The target is an ATP-binding cassette domain-containing protein from Pseudomonas.

Target sequence: MNLPGSAVPAARKVCTLIDACVPWLPAQPFNLTLSGPVRVAVNGPNGCGKSTLLRMLAGQLHPASGECITHVPAAYLDQHLKLLDDRLSVIEQLLALQSPLSESELRSHLAHLQLDAQRVTRPSISLSGGERLKAALAVALWGKTPAQMLLLDEPSNHLDLPSVQAFEQALQTFPGAIVAVSHDPEFLQALSPTHRLDWHATEWRLQPTN

Starting minibinder sequence: SMEERIDKLLKEVRAYVIKRMKELGHDLSEYELFMADEFLEYVRGYVEEPGDFEAAKEKADIFIEYTREAYRRQ

Computed backbone of the complex, before any changes:
């Protein structure tokens, strides 16, 4: 799958957080700089701020103090897939978003995600959870502005195995940055992370996975 | 269902947050209410069981205290 609009050059900053704080984590400033097409696995106990981090990077949450800057277009795929409009088919939604791709091109790309012609014309609420995940990825990739960073918040929860595998295969070819939170170790292994972002008591630490 | 039980917990936490913010003299601006709803999404990811109200209340007390102080300094 060729995604030139989603590519991130190695030296390109994708995000910067400088002492970014939220009121529910007052002693836990976020400090992080990511550059290039890194694939980051986020790890830490519940309550350390994993989803807060992703929501800040997605632009859905502004910190109360400090700074959070997302330098590239980002797409946030949470476990409810709020990116999807449940009333629209994936084709209708991509067209409404003014995708630069023709309907024929969109259908070809969707077939690569294993969404066949009948599925892409039905309302997204009628899709399985795994089909909805692939539809959300399609919206992120082929809407008006292709995502260059994917923010994945427990994306594989309650999904059938073939849909998870198709989604994982698409992620393996994604040329941009990925920041993922998941309790599923098989999903994280399939992501082939380049870095781990671990919570250590009072700070986030970014380390290569080698 | 577990999701329904967690939604009930979050409704209770929201009610607690709003009540305490009023008691402490918060303005309850559109922005403060937006931040409360974002805090509740954080609580959804933090609590694992419907009986986690006391842990959620502890985080709510922190949110209430620091939200007032942080935004009064701007």
């Amino acid at each position: 799958m060729n995604l030139p609009g989603s590519a991130v050059p190695a030296a390109r900053k994708v995000c910067t957080l400088i002492d970014a704080c939220v009121p529910w984590l007052p002693a836990q400033p976020f400090n992080l700089t990511l550059s290039g097409p890194v694939r980051v696995a986020v790890n830490g106990p519940n309550g350390c701020g994993k989803s807060t981090l992703l929501r800040m990077l997605a632009g859905q949450l502004h910190p109360a103090s400090g700074e959070c800057i997302t330098h590239v277009p980002a797409a946030y795929l949470d476990q409810h897939l709020k990116l999807l409009d449940d009333r629209l088919s994936v084709i209708e939604q991509l067209l409404a978003l003014q995708s630069p791709l023709s309907e024929s091109e969109l259908r070809s790309h969707l077939a690569h995600l294993q969404l066949d012609a009948q599925r892409v014309t039905r309302p997204s609420i009628s899709l399985s959870g795994g089909e909805r995940l692939k539809a959300a990825l399609a919206v992120a990739l082929w809407g008006k502005t292709p995502a260059q960073m994917l923010l994945l918040d427990e994306p594989s929860n309650h999904l059938d195995l073939p849909s998870v595998q198709a989604f994982e295969q698409a992620l393996q070819t994604f040329p941009g940055a990925i920041v993922a939170v998941s309790h599923d170790p098989e999903f994280l292994q399939a992501l082939s992370p380049t870095h781990r972002l671990d919570w250590h008591a009072t700070e986030w630490r970014l380390q290569p996975t080698n | 269902s577990m999701e329904e039980r967690i939604d009930k917990l979050l409704k209770e936490v929201r009610a607690y947050v709003i009540k305490r913010m009023k008691e402490l003299g918060h303005d309850l601006s559109e922005y403060e209410l937006f931040m409360a709803d974002e805090f509740l999404e954080y609580v959804r990811g933090y609590v694992e069981e419907p009986g986690d109200f006391e842990a959620a209340k502890e985080k709510a007390d922190i949110f209430i205290e620091y939200t007032r102080e942080a935004y009064r300094r701007q």

All structures and binding changes here were computed, not measured.

## Design 1

Tyr31Gln/Gly45Gln was predicted to impair binding relative to the starting binder, our first lead. Both positions lay on binder helix 2, where Tyr31 had only grazed the target's His62, and Gly45 its Asn46. Such faint contacts explained little, and the variant could not be placed reliably on the target.

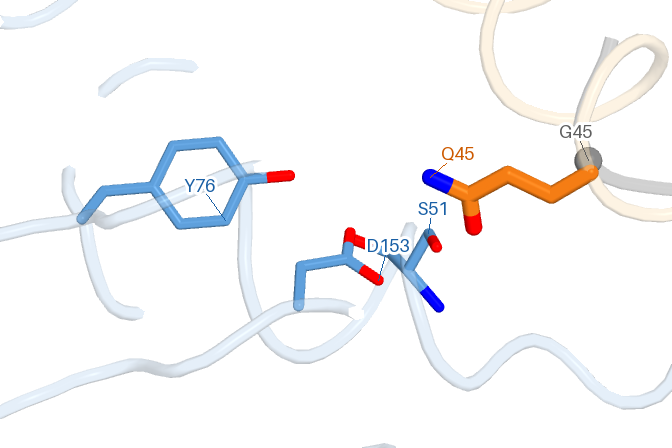
Gly45Gln is overlaid on the earlier pose, with the old residue gray, the new one orange and the target's Ser51, Tyr76 and Asp153 blue. The close-ups each come from a single predicted structure, whose polar contacts are dashed; the text goes by what most predictions agree on, which may be fewer bonds.

## Design 2

With Met35Ala/Tyr46Leu, computed binding went down. On helix 2 of the current lead, Met35 nestled against the target's Pro23, Trp24 and Leu61, while Tyr46 covered its Asn46 and Gly47. The variant's position was uncertain, but smaller side chains would plausibly leave these loop surfaces less well covered.

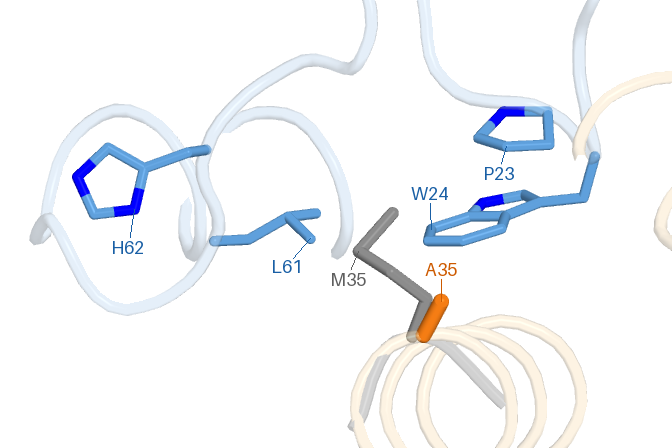
Met35Ala is shown in the earlier pose beside the target's Pro23, Trp24, Leu61 and His62.

## Design 3

Glu38Met/Tyr71Trp was computed to be unfavorable. Glu38, on binder helix 2, had formed a salt bridge with the target's helical Arg55 and leaned on its Leu61, whereas the binder's loop residue Tyr71 had no lasting contact. No dependable complex emerged, but neutral methionine cannot form that bridge, making it the likelier culprit.

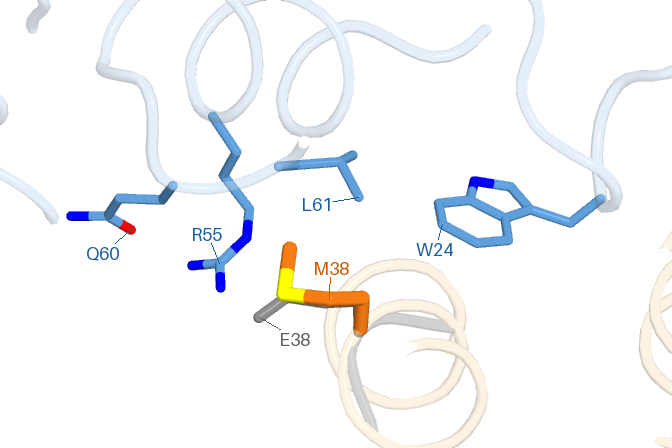
Glu38Met is overlaid near the target's Trp24, Arg55, Gln60 and Leu61.

## Design 4

Glu3Trp/Glu38Met also lowered computed binding, again without a clear placement. Glu3, on binder helix 1, had no regular partner on the target. Seeing the same result with a different companion mutation strengthened the suspicion that losing Glu38 was costly.

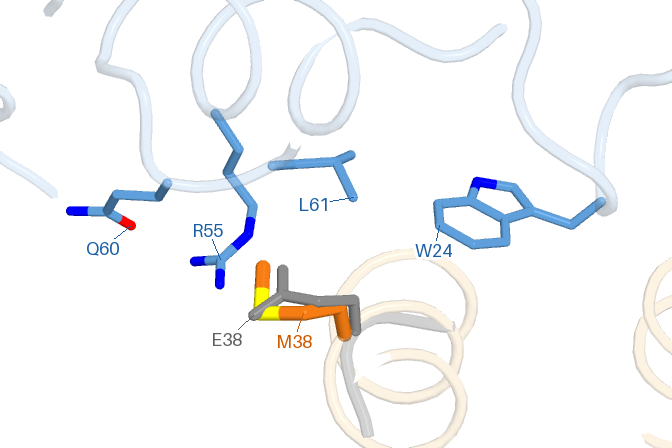
The target's Trp24, Arg55, Gln60 and Leu61 surround Glu38Met in the earlier pose.

## Design 5

Pro50Thr/Tyr66Gly was predicted to improve binding greatly. At the end of binder helix 2, Pro50 had made no consistent contact, but Thr50 settled against the target's Asn46. The binder's neighboring Glu49 now reached Asn46 too, although this put it near the like charge of the target's Glu154. On helix 3, Tyr66 had rested on the target's Pro23 and Pro26, while Gly66 merely brushed Pro23.

Replacing a rigid proline may have let the helix end fit the target loop, and removing a bulky ring may have eased the approach of helix 3. Their contributions could not be separated. This design became the current lead, carrying both mutations forward.

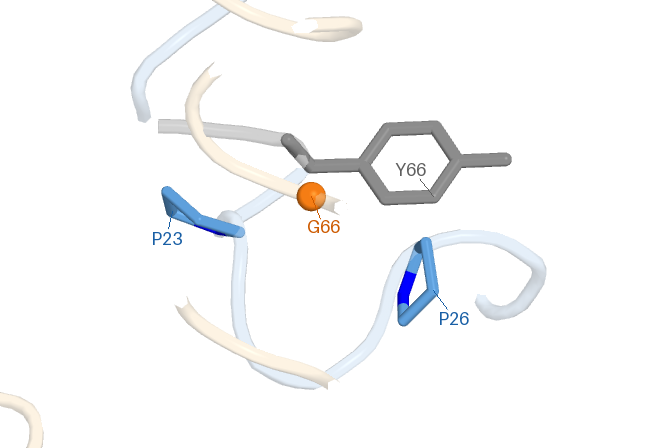
Tyr66Gly appears opposite the target's Pro23 and Pro26.

## Design 6

Computed binding fell sharply with Glu38Gln/Glu49Leu. In the current lead, Glu38 lay against the target's Trp24 and Leu61 and paired with its Arg55. Glutamine keeps roughly that shape but lacks the charge. Leucine at binder position 49 would remove the repulsion from the target's Glu154, yet offer a greasy side chain to its polar Asn46. With no trustworthy pose, either explanation remained possible.

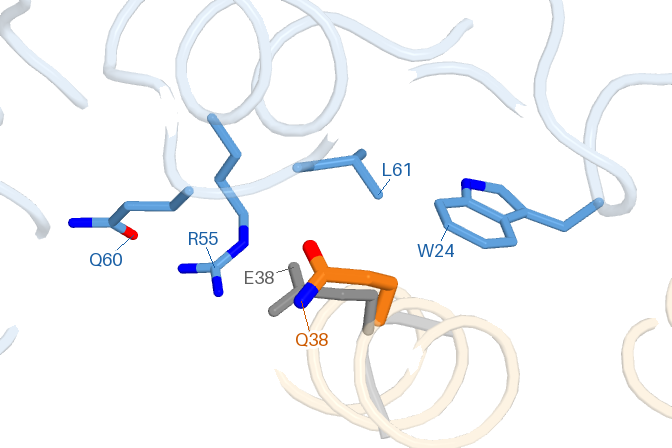
Glu38Gln is superimposed beside the target's Trp24, Arg55, Gln60 and Leu61.

## Design 7

Glu48Arg/Arg72Lys was predicted to impair binding. Glu48, on binder helix 2, had skimmed the target's Gln79; arginine found no stable partner, and loop position 72 had none before or after.

The binder shifted, however. Its Glu30 gained a salt bridge to the target's Lys82, and its Tyr31 and Phe34 met the target's Gln60 and Ser51, respectively. These gains apparently did not make up for Met35 leaving the target's Pro23 and Leu61, and Glu38 losing its bridge to Arg55.

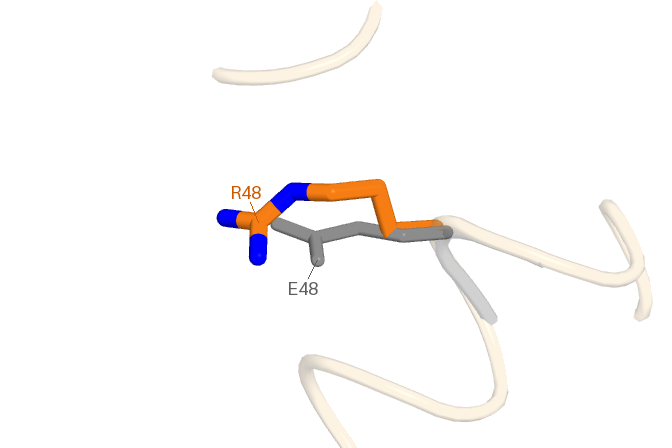
Glu48Arg is shown with the old binder laid onto the new pose and no target residue near enough to draw.

## Design 8

Tyr46Ser/Gln74Tyr was computed to be highly unfavorable. Where the binder's Tyr46 had spanned the target's Asn46 and Gly47, serine scarcely reached Gly47. Along helix 2, Tyr42 lost its hydrogen bond to the target's Gly47 backbone, Glu41 came away from the target's Arg55, and Glu38 traded packing against Leu61 for Arg55. At the binder's tail, Tyr74 lay against the target's His62, replacing a faint contact with Ala64. That seemed poor compensation for a ring that may have steadied the whole helix.

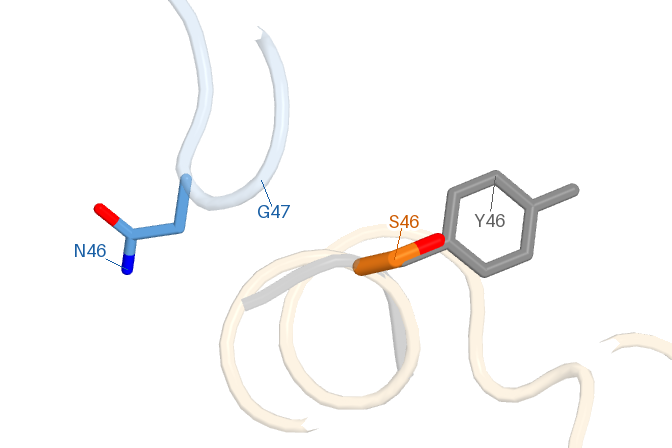
Tyr46Ser is seen in the new pose beside the target's Asn46 and Gly47.

## Design 9

Tyr42Met/Tyr46Thr sent computed binding far down. The binder's Tyr42 had done two jobs, fitting against the target's Trp24, Leu25 and Gly47 and hydrogen bonding to the Gly47 backbone. Methionine offers neither ring nor hydroxyl, and threonine is probably too short to replace Tyr46 over the target's Asn46 and Gly47. The variant had no convincing docked arrangement.

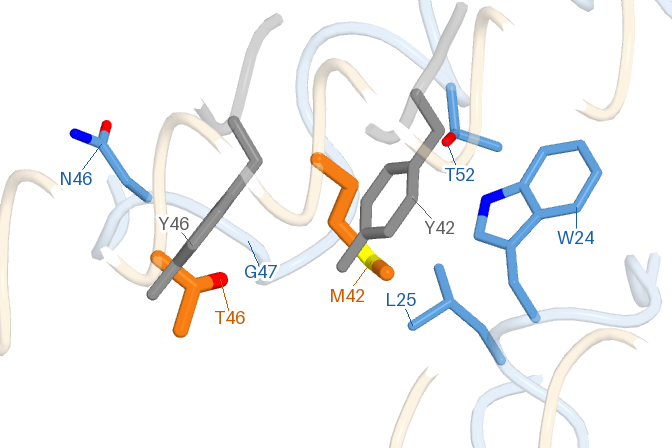
Tyr42Met/Tyr46Thr is drawn with the target's Trp24, Leu25, Asn46, Gly47 and Thr52.

## Design 10

Phe39Trp/Ala70Glu was predicted to impair binding severely. Phe39, on binder helix 2, had pressed against the target's Trp24, and Ala70, on helix 3, had just reached its Ala64. A larger ring might crowd Trp24, and glutamate might bring an unpaired charge to the rim, but the modelled complex was too uncertain to tell.

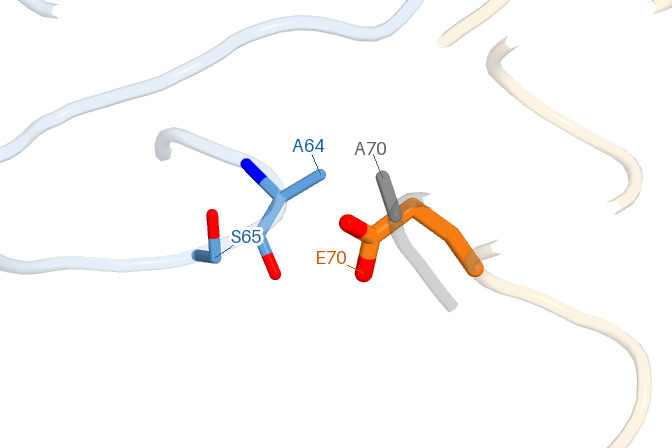
Ala70Glu is overlaid next to the target's Ala64 and Ser65.

## Design 11

For Ile62Met/Phe63Met, computed binding dropped steeply. From binder helix 3, Ile62 had contacted the target's Trp24 and Pro26, and Phe63 its Pro23 and Trp24. The variant could not be positioned with confidence. Since methionine is also hydrophobic, this loop may need the firmer shapes of branched and aromatic side chains.

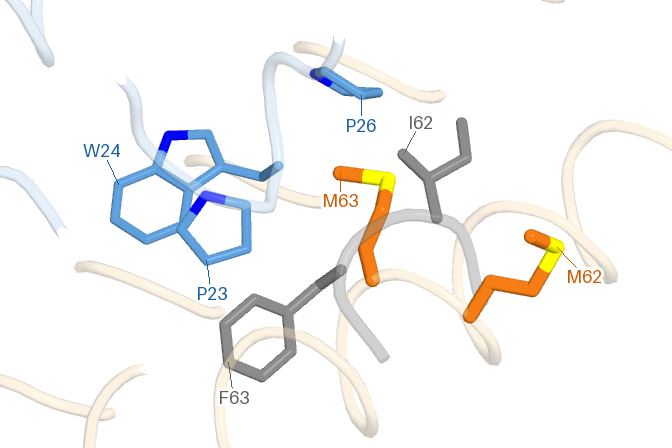
Ile62Met/Phe63Met appears with the target's Pro23, Trp24 and Pro26.

## Design 12

Glu48Gln/Thr50Gln was computed to be strongly unfavorable. The binder's Glu48 had only a glancing contact with the target's Gln79, while Thr50 sat against its Asn46. Glutamine may be too long for position 50, or the charge at 48 may matter more than its contact suggested. No reliable pose was available to decide.

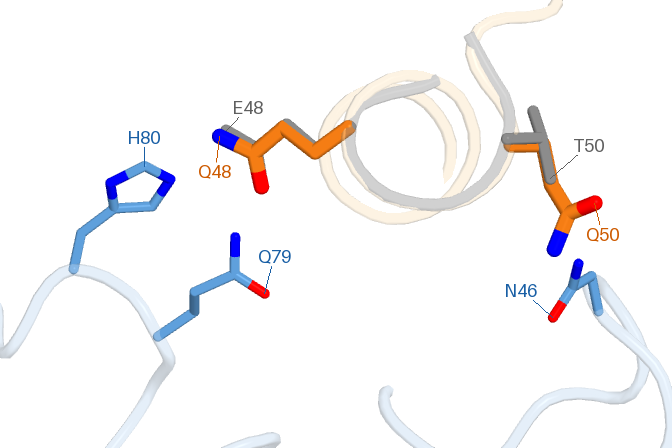
Glu48Gln/Thr50Gln is set in the earlier pose near the target's Asn46, Gln79 and His80.

## Design 13

Tyr46His/Thr67Val brought a large fall in computed binding. On binder helix 3, valine preserved threonine's contact with the target's Pro23. Histidine, however, only skimmed the target's Asn46 and Gly47, and the binder's Glu41 again stopped resting on the target's Arg55. This pointed to position 46, where a smaller, more polar ring seemed insufficient.

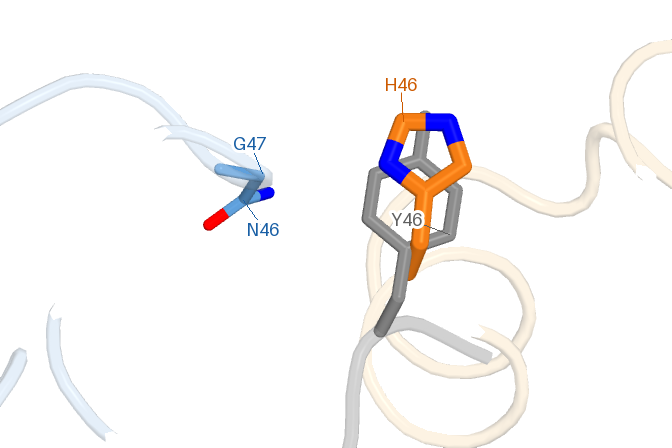
Tyr46His is shown by the target's Asn46 and Gly47.

## Design 14

Glu38Arg/Thr67Asn was predicted to impair binding greatly, and the binder adopted a different pose. Its Arg38 left the target's Trp24, Arg55 and Leu61 for Asp86 and Ile125, forming a salt bridge to Asp86 and a hydrogen bond to the His80 backbone, but approaching the positive Arg132. The binder's Asn67 lost the target's Pro23 and only grazed Ile125, Ser126 and Leu127. Reversing the charge opposite Arg55 may have driven this move.

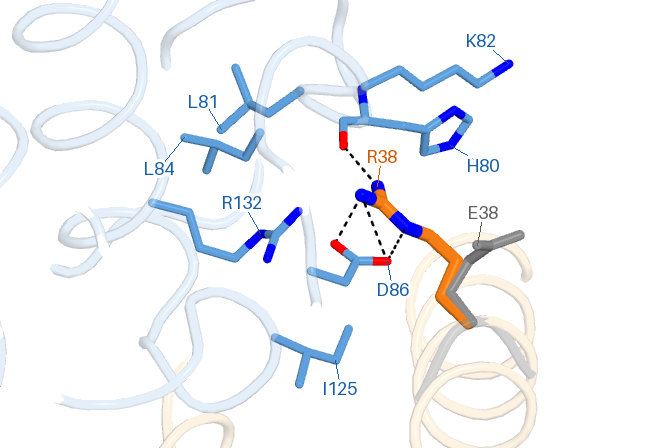
Glu38Arg is seen in the new pose among target residues including His80, Asp86, Ile125 and Arg132.

## Design 15

With Asp27Pro/Glu49Asn, computed binding went up substantially. Position 27, in a binder loop, had no persistent target contact in either form. Glu49 had lain against the target's Asn46, close to its negative Glu154, whereas neutral Asn49 lightly touched Asn46, Gln79 and Glu154.

Relieving repulsion while staying polar was a plausible explanation, although proline might also have helped by stiffening the loop. Both mutations were kept, and this became the current lead.

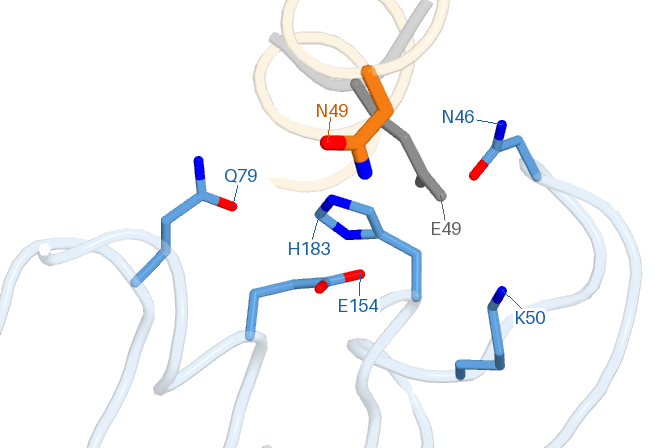
Glu49Asn is drawn with the target's Asn46, Lys50, Gln79, Glu154 and His183.

## Design 16

Phe34Tyr/Tyr71Met left computed binding essentially unchanged. On binder helix 2, Phe34 had hardly reached the target's Gln60, while tyrosine hydrogen bonded to the backbone of Gln60 and His62. Meanwhile, Met71 gave up the contact that Tyr71 now made with the target's Ala64. Gain and loss may have cancelled, or both may have been minor. The current lead stayed.

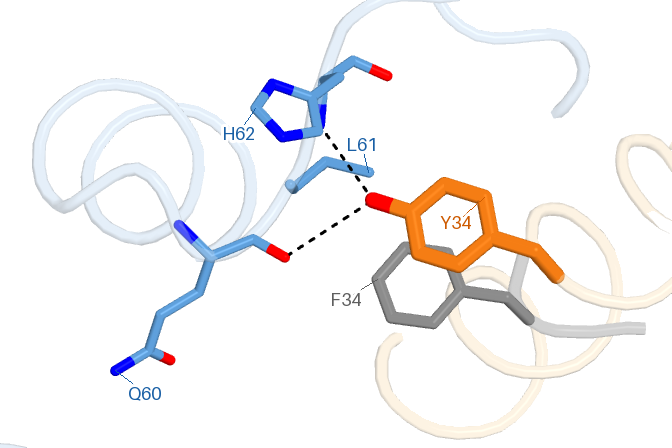
Phe34Tyr appears alongside the target's Gln60, Leu61 and His62.

## Design 17

Glu38Tyr/Tyr46Asn was computed to be very unfavorable and gave no well-defined complex. In the current lead, Glu38 still lay against the target's Trp24 and Leu61 but no longer bridged to Arg55, so a broken bridge was an unlikely explanation. Tyrosine may have been too bulky there, and asparagine at binder position 46 too small to cover the target's Asn46 and Gly47.

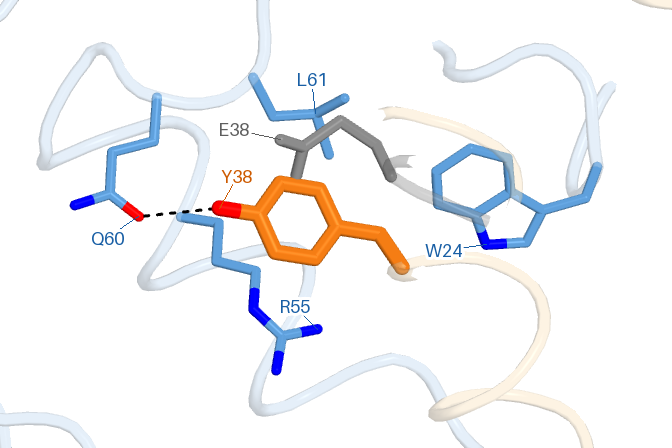
Glu38Tyr is shown with the target's Trp24, Arg55, Gln60 and Leu61.

## What the predictions favor

The best overall was design 15, which carried Asp27Pro/Glu49Asn/Pro50Thr/Tyr66Gly. It had a confidently modelled interface and was predicted to bind far better than the start.

Final sequence: SMEERIDKLLKEVRAYVIKRMKELGHPLSEYELFMADEFLEYVRGYVENTGDFEAAKEKADIFIEGTREAYRRQ

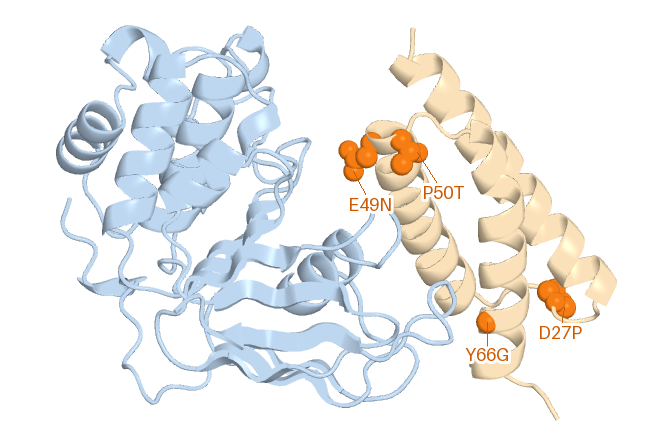
The final complex shows the target in pale blue and the binder in pale orange, with side chains that differ from the start as orange spheres.

Because mutations came in pairs, preferences at single positions are inferences. The predictions favor a shaped hydrophobic surface around the target's Trp24 loop, supplied by the binder's Met35, Phe39, Ile62 and Phe63. They also favor tyrosines at binder positions 42 and 46, the first to hydrogen bond to the target's Gly47 backbone, the second to cover Asn46 and Gly47.

Glutamates are favored at binder positions 38, 41 and 48. In the final model, Glu38 lay against the target's Trp24 and Leu61, Glu41 formed salt bridges with its Arg55 and Lys82, and Glu48 hydrogen bonded to its His80. Near the target's Asn46 and Glu154, the preference is for compact, neutral, polar residues, namely Asn49 and Thr50, which arrived with Pro27 and Gly66, respectively.

The predictions argue against shrinking the binder's Tyr46, replacing Glu38, reshaping the hydrophobic cluster or holding a negative charge beside the target's Glu154. New contacts at the rim did not rescue computed binding when central ones were lost.